# Tuning a minibinder against a bacterial Nudix hydrolase domain

The target is a bacterial protein containing a Nudix hydrolase domain. Its binding site spans strands, loops and a helical patch, mixing basic side chains with aromatic rings and prolines.

Target sequence: MAEQADGRRFGAYGMVLAPEGIVFIEKPGKGRGLEFPGGHGEPEDDSLEECFERELNEETGVHVAPENMRLIDKPRVLPTHTSGIFLAQIARLPKTLKKQNEDEAGRVTEIVHVLTLKKVRSMRSRIFPPHLRYLDMALKMLDLSKFEKN

The starting design, a 94-residue minibinder: MAKIKTKKELKELVEIVKEFMYEEIHKKLGKNEKLAKIQLKKFDKLIEKFEKMIEANPKLEDNEDEIEDMEEQFLLEIASFFDEIEEASEKLKK

A model of the two together, with the target as the first chain:
């Protein structure tokens, strides 16, 4: 959001769903489990969508244009921070999908996981609880959308 | 609020959010004393968890990345809890 000028920080995260599965990030040593890709906004981000676009690409190599994102629920506004959680369905994961990211010392800072829905259901206890709630909401949105046959 | 860079600023953030959330819990659930008490107890445990994590982590004294990671986790867990409060509040209205 361009509203960073008012001193409020923001963050954007999202569930990316492809036929191959759902994209998660693991941050070794942080004790948070599997989480959606995303992060804090930077000065160049003009919206939550642009923040997620940038963070998603940096962390995973996946690109999703802002117009192809859908908020799972309304943005959460706190006194110091606004956050948004997106759903992005894509036709396929790119060949350039990253497997991991490293710092300058070569230590792994992020691991990219792609989990099928079956694996997600069996690994729910491994998912970062704040993001697990949004996962369930997004799956509900998709079931209703896919069920509407024409 | 500007980017948080120090342990002191992180503690200040926790206090700001704590005051906000106590007010929101009372405002949204105050009509149901039993439910509000349950949610206040959950919130107190969440805050205590972070207060302990902040005090116990020596890296927060001089590592801005650790402070940013703690801030992010805190805000995400609070946002999720706030969503729970709003959902509970909407059920009381129905």
């Amino acid at each position: 959001m361009a509203e960073q000028a008012d001193g409020r920080r923001f963050g954007a995260y999202g569930m990316v769903l492809a036929p191959e599965g759902i994209v998660f990030i693991e941050k070794p040593g942080k004790g948070r489990g599997l989480e959606f890709p995303g992060g804090h906004g930077e000065p160049e981000d003009d919206s939550l969508e642009e923040c997620f676009e940038r963070e998603l690409n940096e962390e995973t190599g996946v690109h999703v244009a802002p117009e192809n994102m859908r908020l799972i629920d309304k943005p959460r506004v706190l006194p110091t921070h606004t956050s948004g959680i997106f759903l992005a369905q894509i036709a396929r994961l790119p060949k350039t999908l990253k497997k991991q990211n490293e710092d300058e010392a070569g230590r792994v800072t992020e691991i990219v996981h792609v989990l099928t829905l079956k694996k997600v259901r069996s690994m729910r206890s491994r998912i970062f609880p704040p993001h697990l709630r949004y996962l369930d909401m997004a799956l509900k949105m998709l079931d209703l959308s896919k069920f509407e046959k024409n | 609020m500007a980017k948080i860079k120090t342990k002191k600023e992180l503690k200040e953030l926790v206090e700001i959010v704590k005051e906000f959330m106590y007010e929101e819990i009372h405002k949204k659930l105050g009509k149901n004393e039993k439910l509000a008490k349950i949610q206040l107890k959950k919130f107190d445990k969440l805050i205590e968890k972070f207060e302990k994590m902040i005090e116990a982590n020596p890296k927060l004294e001089d590592n801005e990345d650790e402070i940013e990671d703690m801030e992010e986790q805190f805000l995400l867990e609070i946002a999720s809890f706030f969503d729970e409060i709003e959902e509970a509040s909407e059920k009381l209205k129905k």

The binder meets the site mainly through its third helix, helped by its first helix and N-terminal loop. All structures and outcomes here are model predictions, so experiments might show something different. Each candidate is built on the current lead, initially the starting design, and compared with it.

## I67D and I78L

The short version for I67D with I78L: likely much worse binding. Binder Ile67 has no lasting target contact, while Ile78 rests against target Leu78. The candidate yields no reliable pose, so the cause is unclear. Both isoleucines stay.

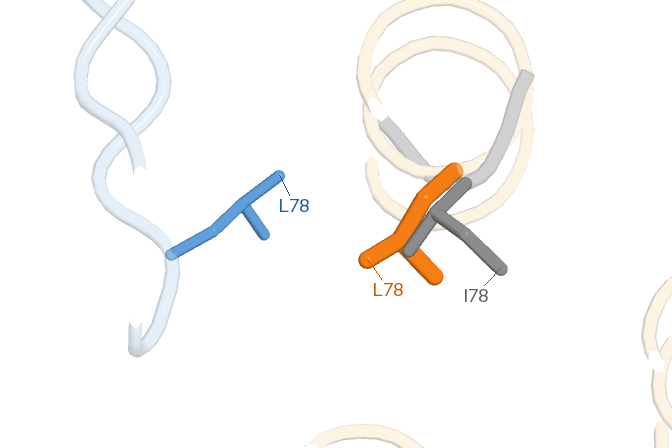
I78L beside target Leu78, with the old side chain gray, the new one orange and target residues blue. Dashes in these pictures mark polar contacts in a single prediction; some don't hold up in repeat predictions, and the text doesn't count them.

## F20L and E86D

The F20L/E86D variant looks, in the model, like a far worse binder than the current lead. Leu20 still touches target Pro79, as Phe20 does, and Asp86 keeps Glu86's salt bridges to target Lys74 and Arg76. Both side chains shrink, and binder Glu66 loses target Lys30, but the contacts hardly explain so large a drop. Neither mutation is kept.

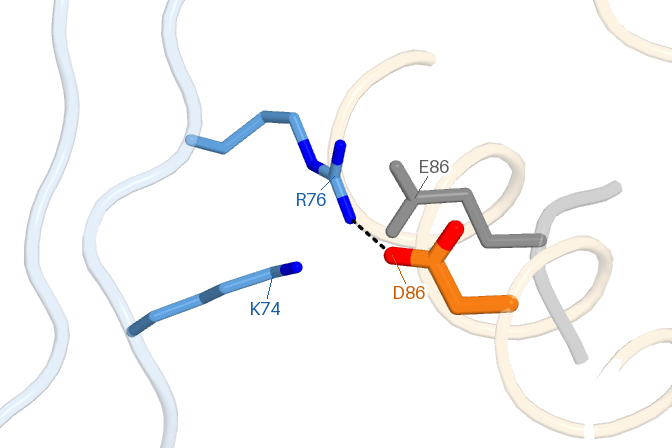
E86D with target Lys74 and Arg76.

## I4A and L76M

Relative to the current lead, I4A with L76M makes the predicted interaction neither stronger nor weaker. Ala4 gives up Ile4's faint touch on target Arg9. Met76 retains the leucine's packing against target Tyr13 and Phe128 and also reaches His131. The extra reach brings no evident gain, and the lead stands.

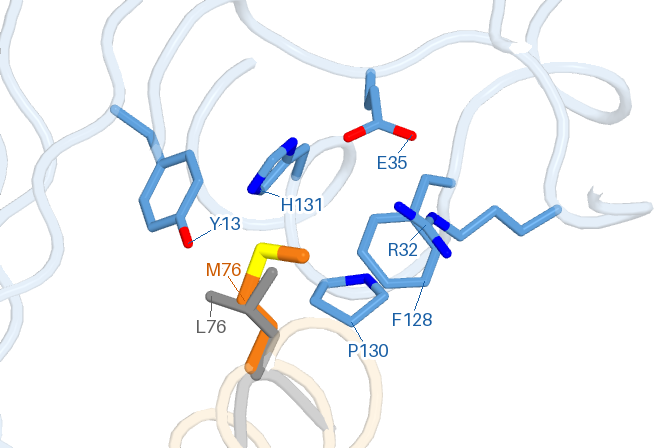
L76M among target Tyr13, Phe128, Pro130 and His131.

## E71L and E86Y

For the E71L/E86Y variant, we'd expect binding to be far weaker than the current lead's. Binder Glu71 pairs with target Arg9, and Glu86 with target Lys74 and Arg76. Uncharged replacements cannot make those salt bridges, which may be why no dependable pose emerges. Both glutamates remain.

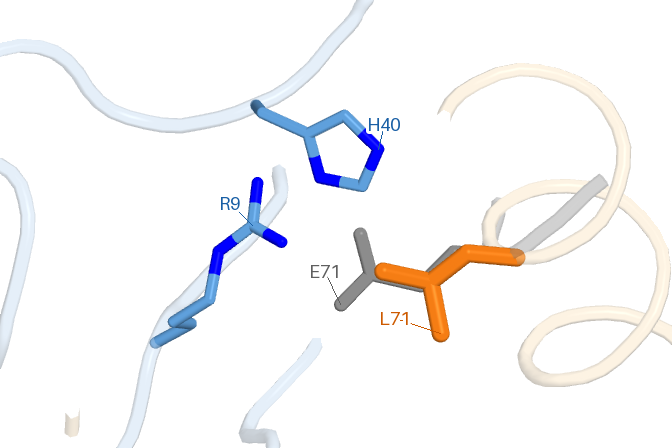
E71L near target Arg9 and His40.

## A2V and E86N

The short version for A2V with E86N: likely worse binding. Binder position 2 only grazes the target either way. Asn86 loses the salt bridges to target Lys74 and Arg76, and binder Phe82 also leaves Arg76. That loosening is a plausible cause, though neither mutation is tested alone. The pair is dropped.

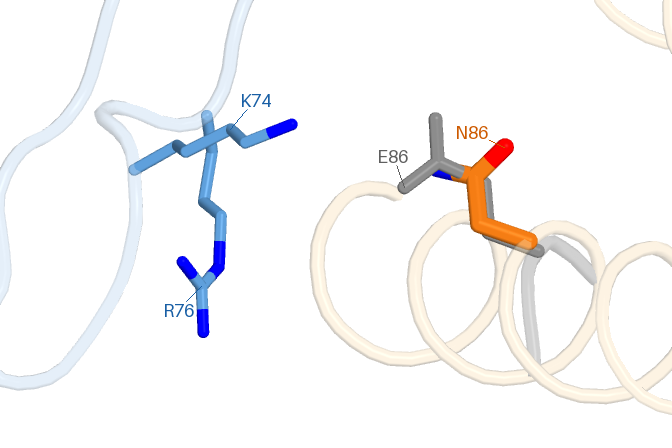
E86N with target Lys74 and Arg76.

## E77Y and D83L

The E77Y/D83L variant looks like a better predicted binder than the current lead. Where binder Glu77 merely brushes the target, Tyr77 lies against its Phe128, Pro129 and Pro130, surfaces well suited to an aromatic ring.

Binder Asp83 makes salt bridges to target Arg76 and Arg133 and a hydrogen bond to Tyr134, but sits near the like-charged Asp73. Leu83 trades these for packing against target Arg133, Tyr134 and Met137. Added nonpolar contact and relief from repulsion may both help. This candidate becomes the current lead.

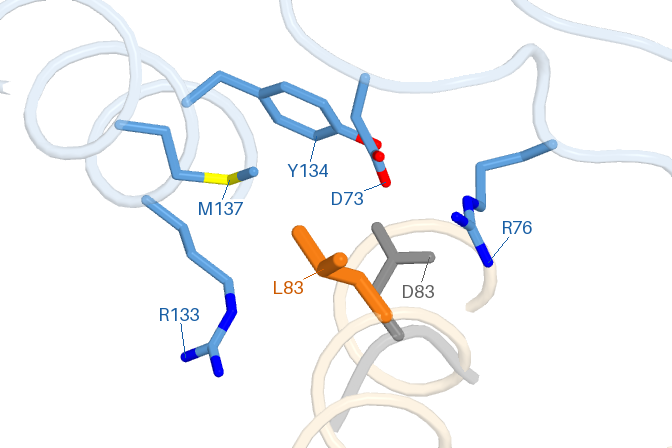
D83L among target Asp73, Arg76, Arg133, Tyr134 and Met137.

## D69W and E72Y

Relative to the current lead, D69W with E72Y makes the modelled interaction much weaker. Trp69 replaces a salt bridge to target Arg32 with packing on Lys30 and Arg32. Tyr72 abandons Glu72's hydrogen bond to target Tyr13 and salt bridges to Lys27 and Arg32, settling against His40 and His81. Losing both acids beside this basic loop may be too costly, and the lead is unchanged.

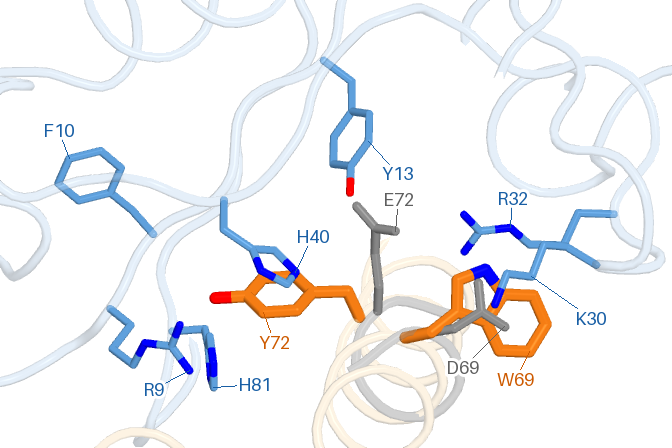
D69W and E72Y near target Tyr13, Lys30, Arg32, His40 and His81.

## K3R and E72Y

For the K3R/E72Y variant, we'd expect binding on par with the current lead's. Arg3 lies against target Arg9 as Lys3 does, now with like charges close together. This time Tyr72 packs against target Tyr13, Arg32, Glu35 and Phe128 and hydrogen-bonds to Glu35. Tyrosine thus seems tolerable here with binder Asp69 present. Neither mutation is adopted.

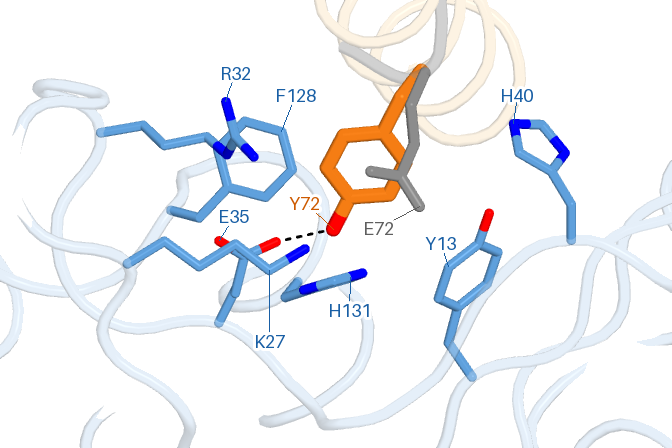
E72Y with target Tyr13, Lys27, Arg32, Glu35 and Phe128.

## Q73H and L76H

The short version for Q73H with L76H: likely better binding. His73 keeps the glutamine's contact with target Arg32 and adds Phe128. His76 preserves the leucine's packing on target Tyr13, Phe128 and Pro130, while also touching and hydrogen-bonding to His131. Histidine offers a flat ring with polar nitrogens, which plausibly suits this aromatic but partly polar patch. Both mutations enter the current lead.

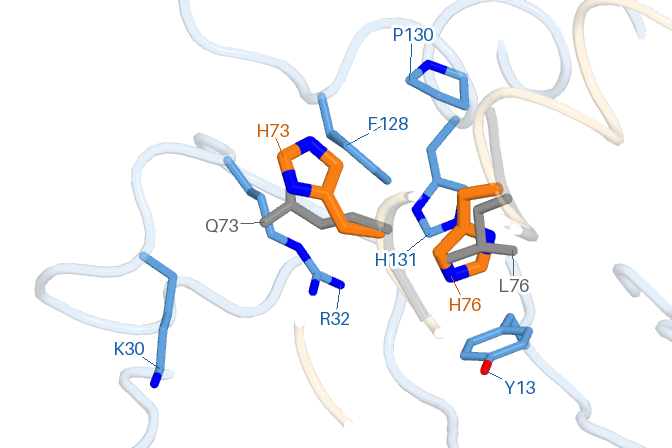
Q73H and L76H among target Tyr13, Arg32, Phe128, Pro130 and His131.

## H73F and H76L

The H73F/H76L variant looks, by prediction, like a worse binder than the current lead. Phe73 touches target Arg32 and Phe128 just as His73 does. Leu76 keeps target Tyr13 and Phe128 but loses Pro130 and His131, hydrogen bond included. Binder Asp69 also lets go of target Arg32. Either mutation could be responsible, so both histidines stay.

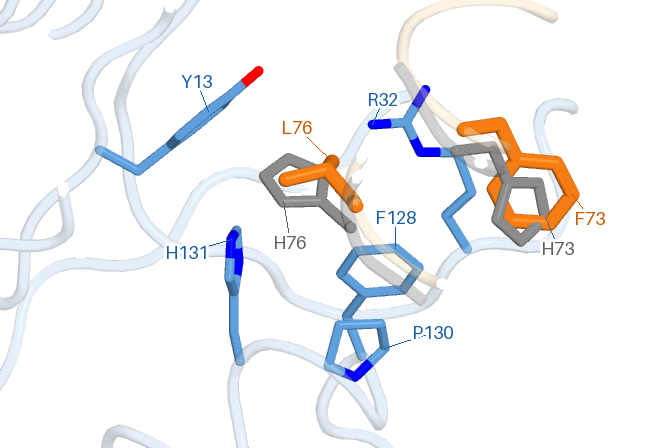
H73F and H76L with target Tyr13, Arg32, Phe128, Pro130 and His131.

## D69Y and F82S

Relative to the current lead, D69Y with F82S leaves the predicted interaction about as strong. Tyr69 loses the salt bridge to target Arg32 but packs against it and Lys30, hydrogen-bonding to the Lys30 backbone. Ser82 gives up most of Phe82's contact with target Arg76 and Leu78. The changes may offset each other or both matter little. The lead stands.

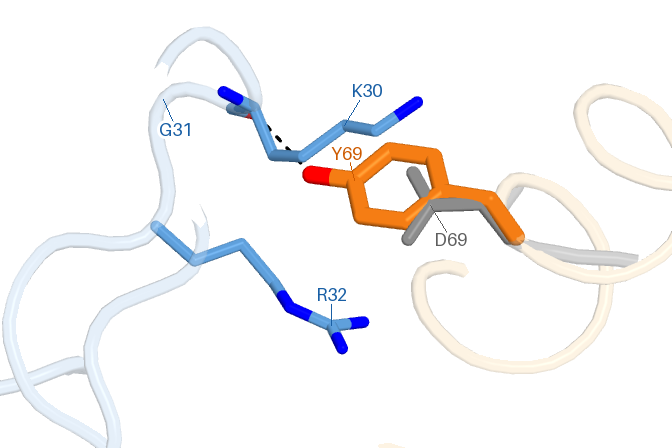
D69Y beside target Lys30, Gly31 and Arg32.

## E72K and E86K

For the E72K/E86K variant, we'd expect binding to match the current lead's. Lys72 gives up the glutamate's bonds to target Tyr13, Lys27 and Arg32 and rests on His40, near the like-charged Lys27. Lys86 swaps salt bridges to target Lys74 and Arg76 for one to Asp73. Finding a new partner may explain why charge reversal is tolerated there. Neither mutation is taken up from this candidate.

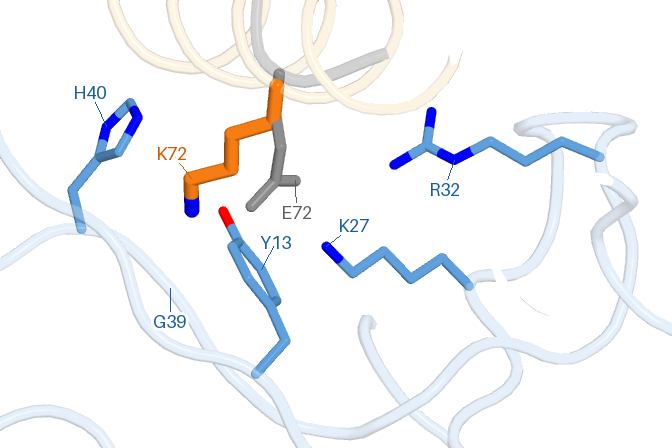
E72K among target Tyr13, Lys27, Arg32 and His40.

## L83I and E84K

The short version for L83I with E84K: likely no change in binding. Ile83 stays on target Arg133 and touches Tyr134 in place of Met137. Lys84 turns a salt bridge with target Arg133 into packing between like charges. Binder Glu68 gains a salt bridge to target Arg9, which might compensate. The lead is retained.

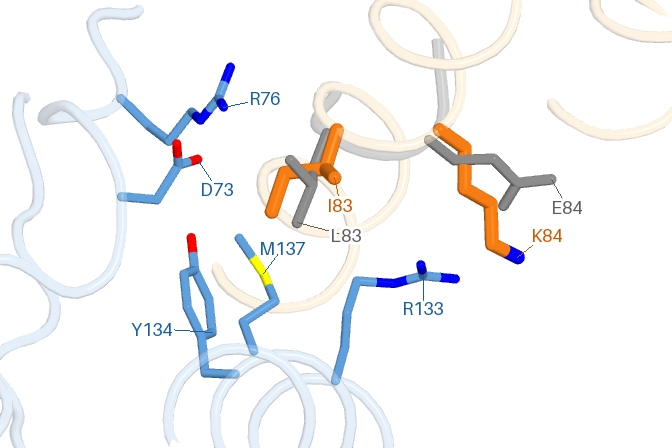
L83I and E84K near target Arg133, Tyr134 and Met137.

## K3D and I4Q

The K3D/I4Q variant looks like neither a better nor a worse predicted binder than the current lead. Binder Lys3 touches target Met1 and Arg9, and Ile4 skims Arg9, but neither replacement holds a contact. The binder's own Met1 also leaves target Gly7 and Thr80. Its N-terminal loop apparently contributes little, and the lead stays.

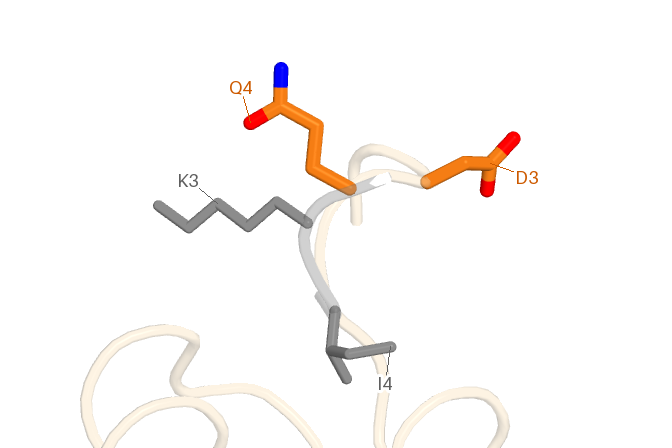
K3D and I4Q, with the old binder laid onto the new pose and no target residue close enough to draw.

## I4W and L75M

Relative to the current lead, I4W with L75M makes the modelled interaction neither stronger nor weaker. Trp4 reaches target Thr80 and His81, which Ile4 does not, while binder Met1 loses Gly7 and Thr80. Met75 sits on target His81 as the leucine does. This looks like an even exchange, and neither mutation is kept.

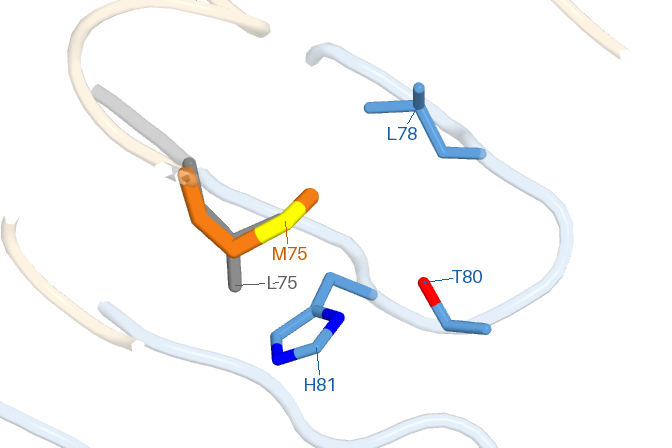
L75M with target Leu78, Thr80 and His81.

## E68P and H73L

For the E68P/H73L variant, we'd expect weaker binding than the current lead's. Pro68 loses Glu68's contact with target His40 and, lacking a backbone NH, may strain the helix. Leu73 keeps His73's partners, target Arg32 and Phe128. As with Phe73, though, binder Asp69 loses its salt bridge to Arg32, hinting that His73 supports that pairing. The pair is dropped.

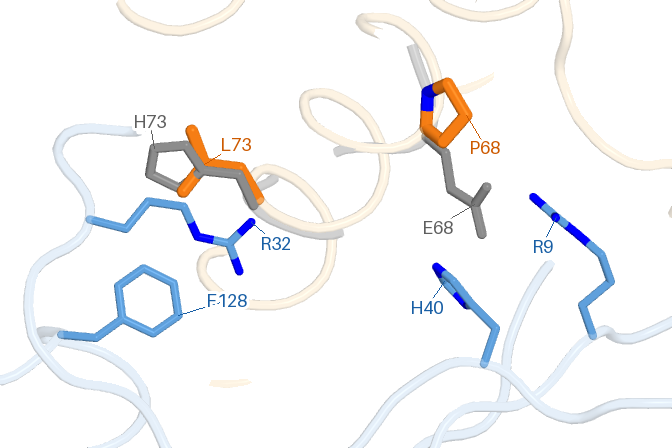
E68P and H73L near target Arg9, Arg32, His40 and Phe128.

## E72K and E84D

The short version for E72K with E84D: likely better binding. Lys72 again leaves the glutamate's partners for target His40, close to Lys27, while Asp84 preserves the salt bridge to target Arg133. Nearby, binder Asp69 gains salt bridges to target Lys27 and Lys30, and Glu68 gains one to Arg9. That rearrangement may supply the benefit, but E72K gives no net gain alongside E86K, so it cannot take sole credit. This candidate becomes the current lead.

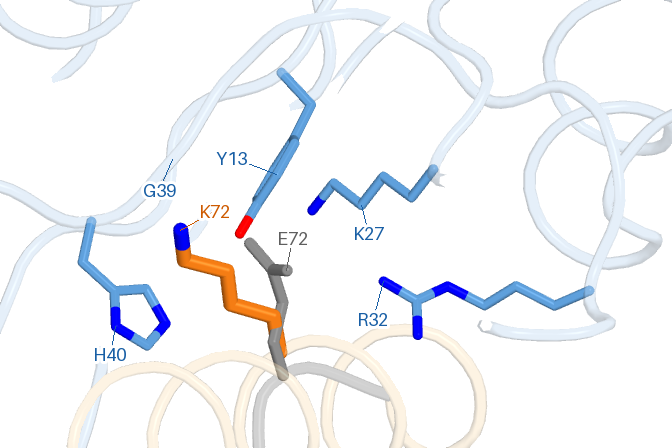
E72K with target Tyr13, Lys27, Arg32 and His40.

## E66A and E71D

The E66A/E71D variant looks, in the model, like a far worse binder than the current lead. Ala66 cannot make Glu66's salt bridge to target Lys30. The shorter Asp71 still pairs with target Arg9 but loses Glu71's packing on His40 and His81 and its hydrogen bond to His81. Binder Glu68 and Asp69 also lose salt bridges, to target Arg9 and Lys27 respectively, suggesting an interdependent network. Neither mutation is kept.

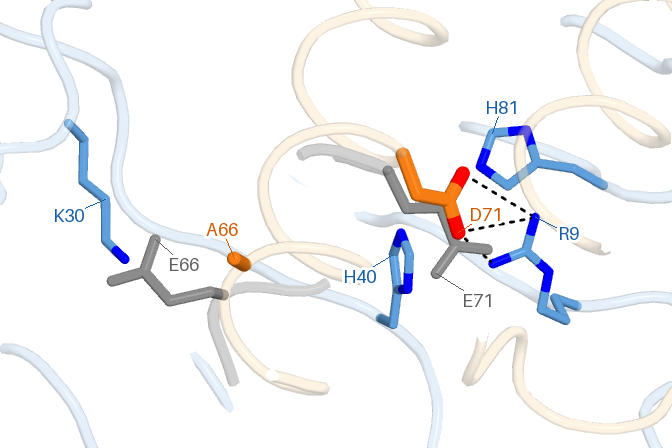
E66A and E71D near target Arg9, Lys30, His40 and His81.

## What this target wants from a binder

The best design carries E72K, Q73H, L76H, E77Y, D83L and E84D. It is predicted to bind far better than the start, with a confidently modelled interface.

Its sequence: MAKIKTKKELKELVEIVKEFMYEEIHKKLGKNEKLAKIQLKKFDKLIEKFEKMIEANPKLEDNEDEIEDMEKHFLHYIASFFLDIEEASEKLKK

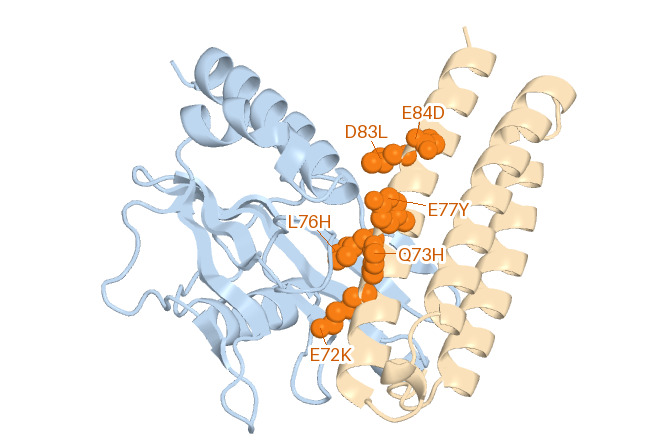
The whole final complex, target pale blue and binder pale orange, with side chains that differ from the start as orange spheres.

Since mutations come in pairs, preferences at single positions are inferences. At the center, the predictions favor rings: histidines at binder positions 73 and 76 and tyrosine at 77, gathered around target Phe128, with His76 hydrogen-bonding to target His131. Position 83 suits a nonpolar side chain, leucine or isoleucine, against the helix bearing target Arg133.

Around that center, they favor acids facing the target's basic residues: binder Glu66 and Asp69 toward the Lys30 loop, Glu68 and Glu71 toward Arg9, Glu86 toward Lys74 and Arg76, and Asp84 and Glu87 toward Arg133. Binder position 72 is more permissive, accepting glutamate, lysine or tyrosine depending on the accompanying mutation, and the N-terminal loop seems to matter little.

The predictions argue against shortening or neutralizing binder Glu71 or Glu86, although lysine at 86 can pair with target Asp73. They also discourage proline within the third helix, nonpolar replacements for the histidines, and bulky aromatics at 69 and 72 together. Binder Phe20, Ile67 and Ile78 are best left alone, since even conservative changes at 20 and 78 appear in candidates predicted to bind far worse.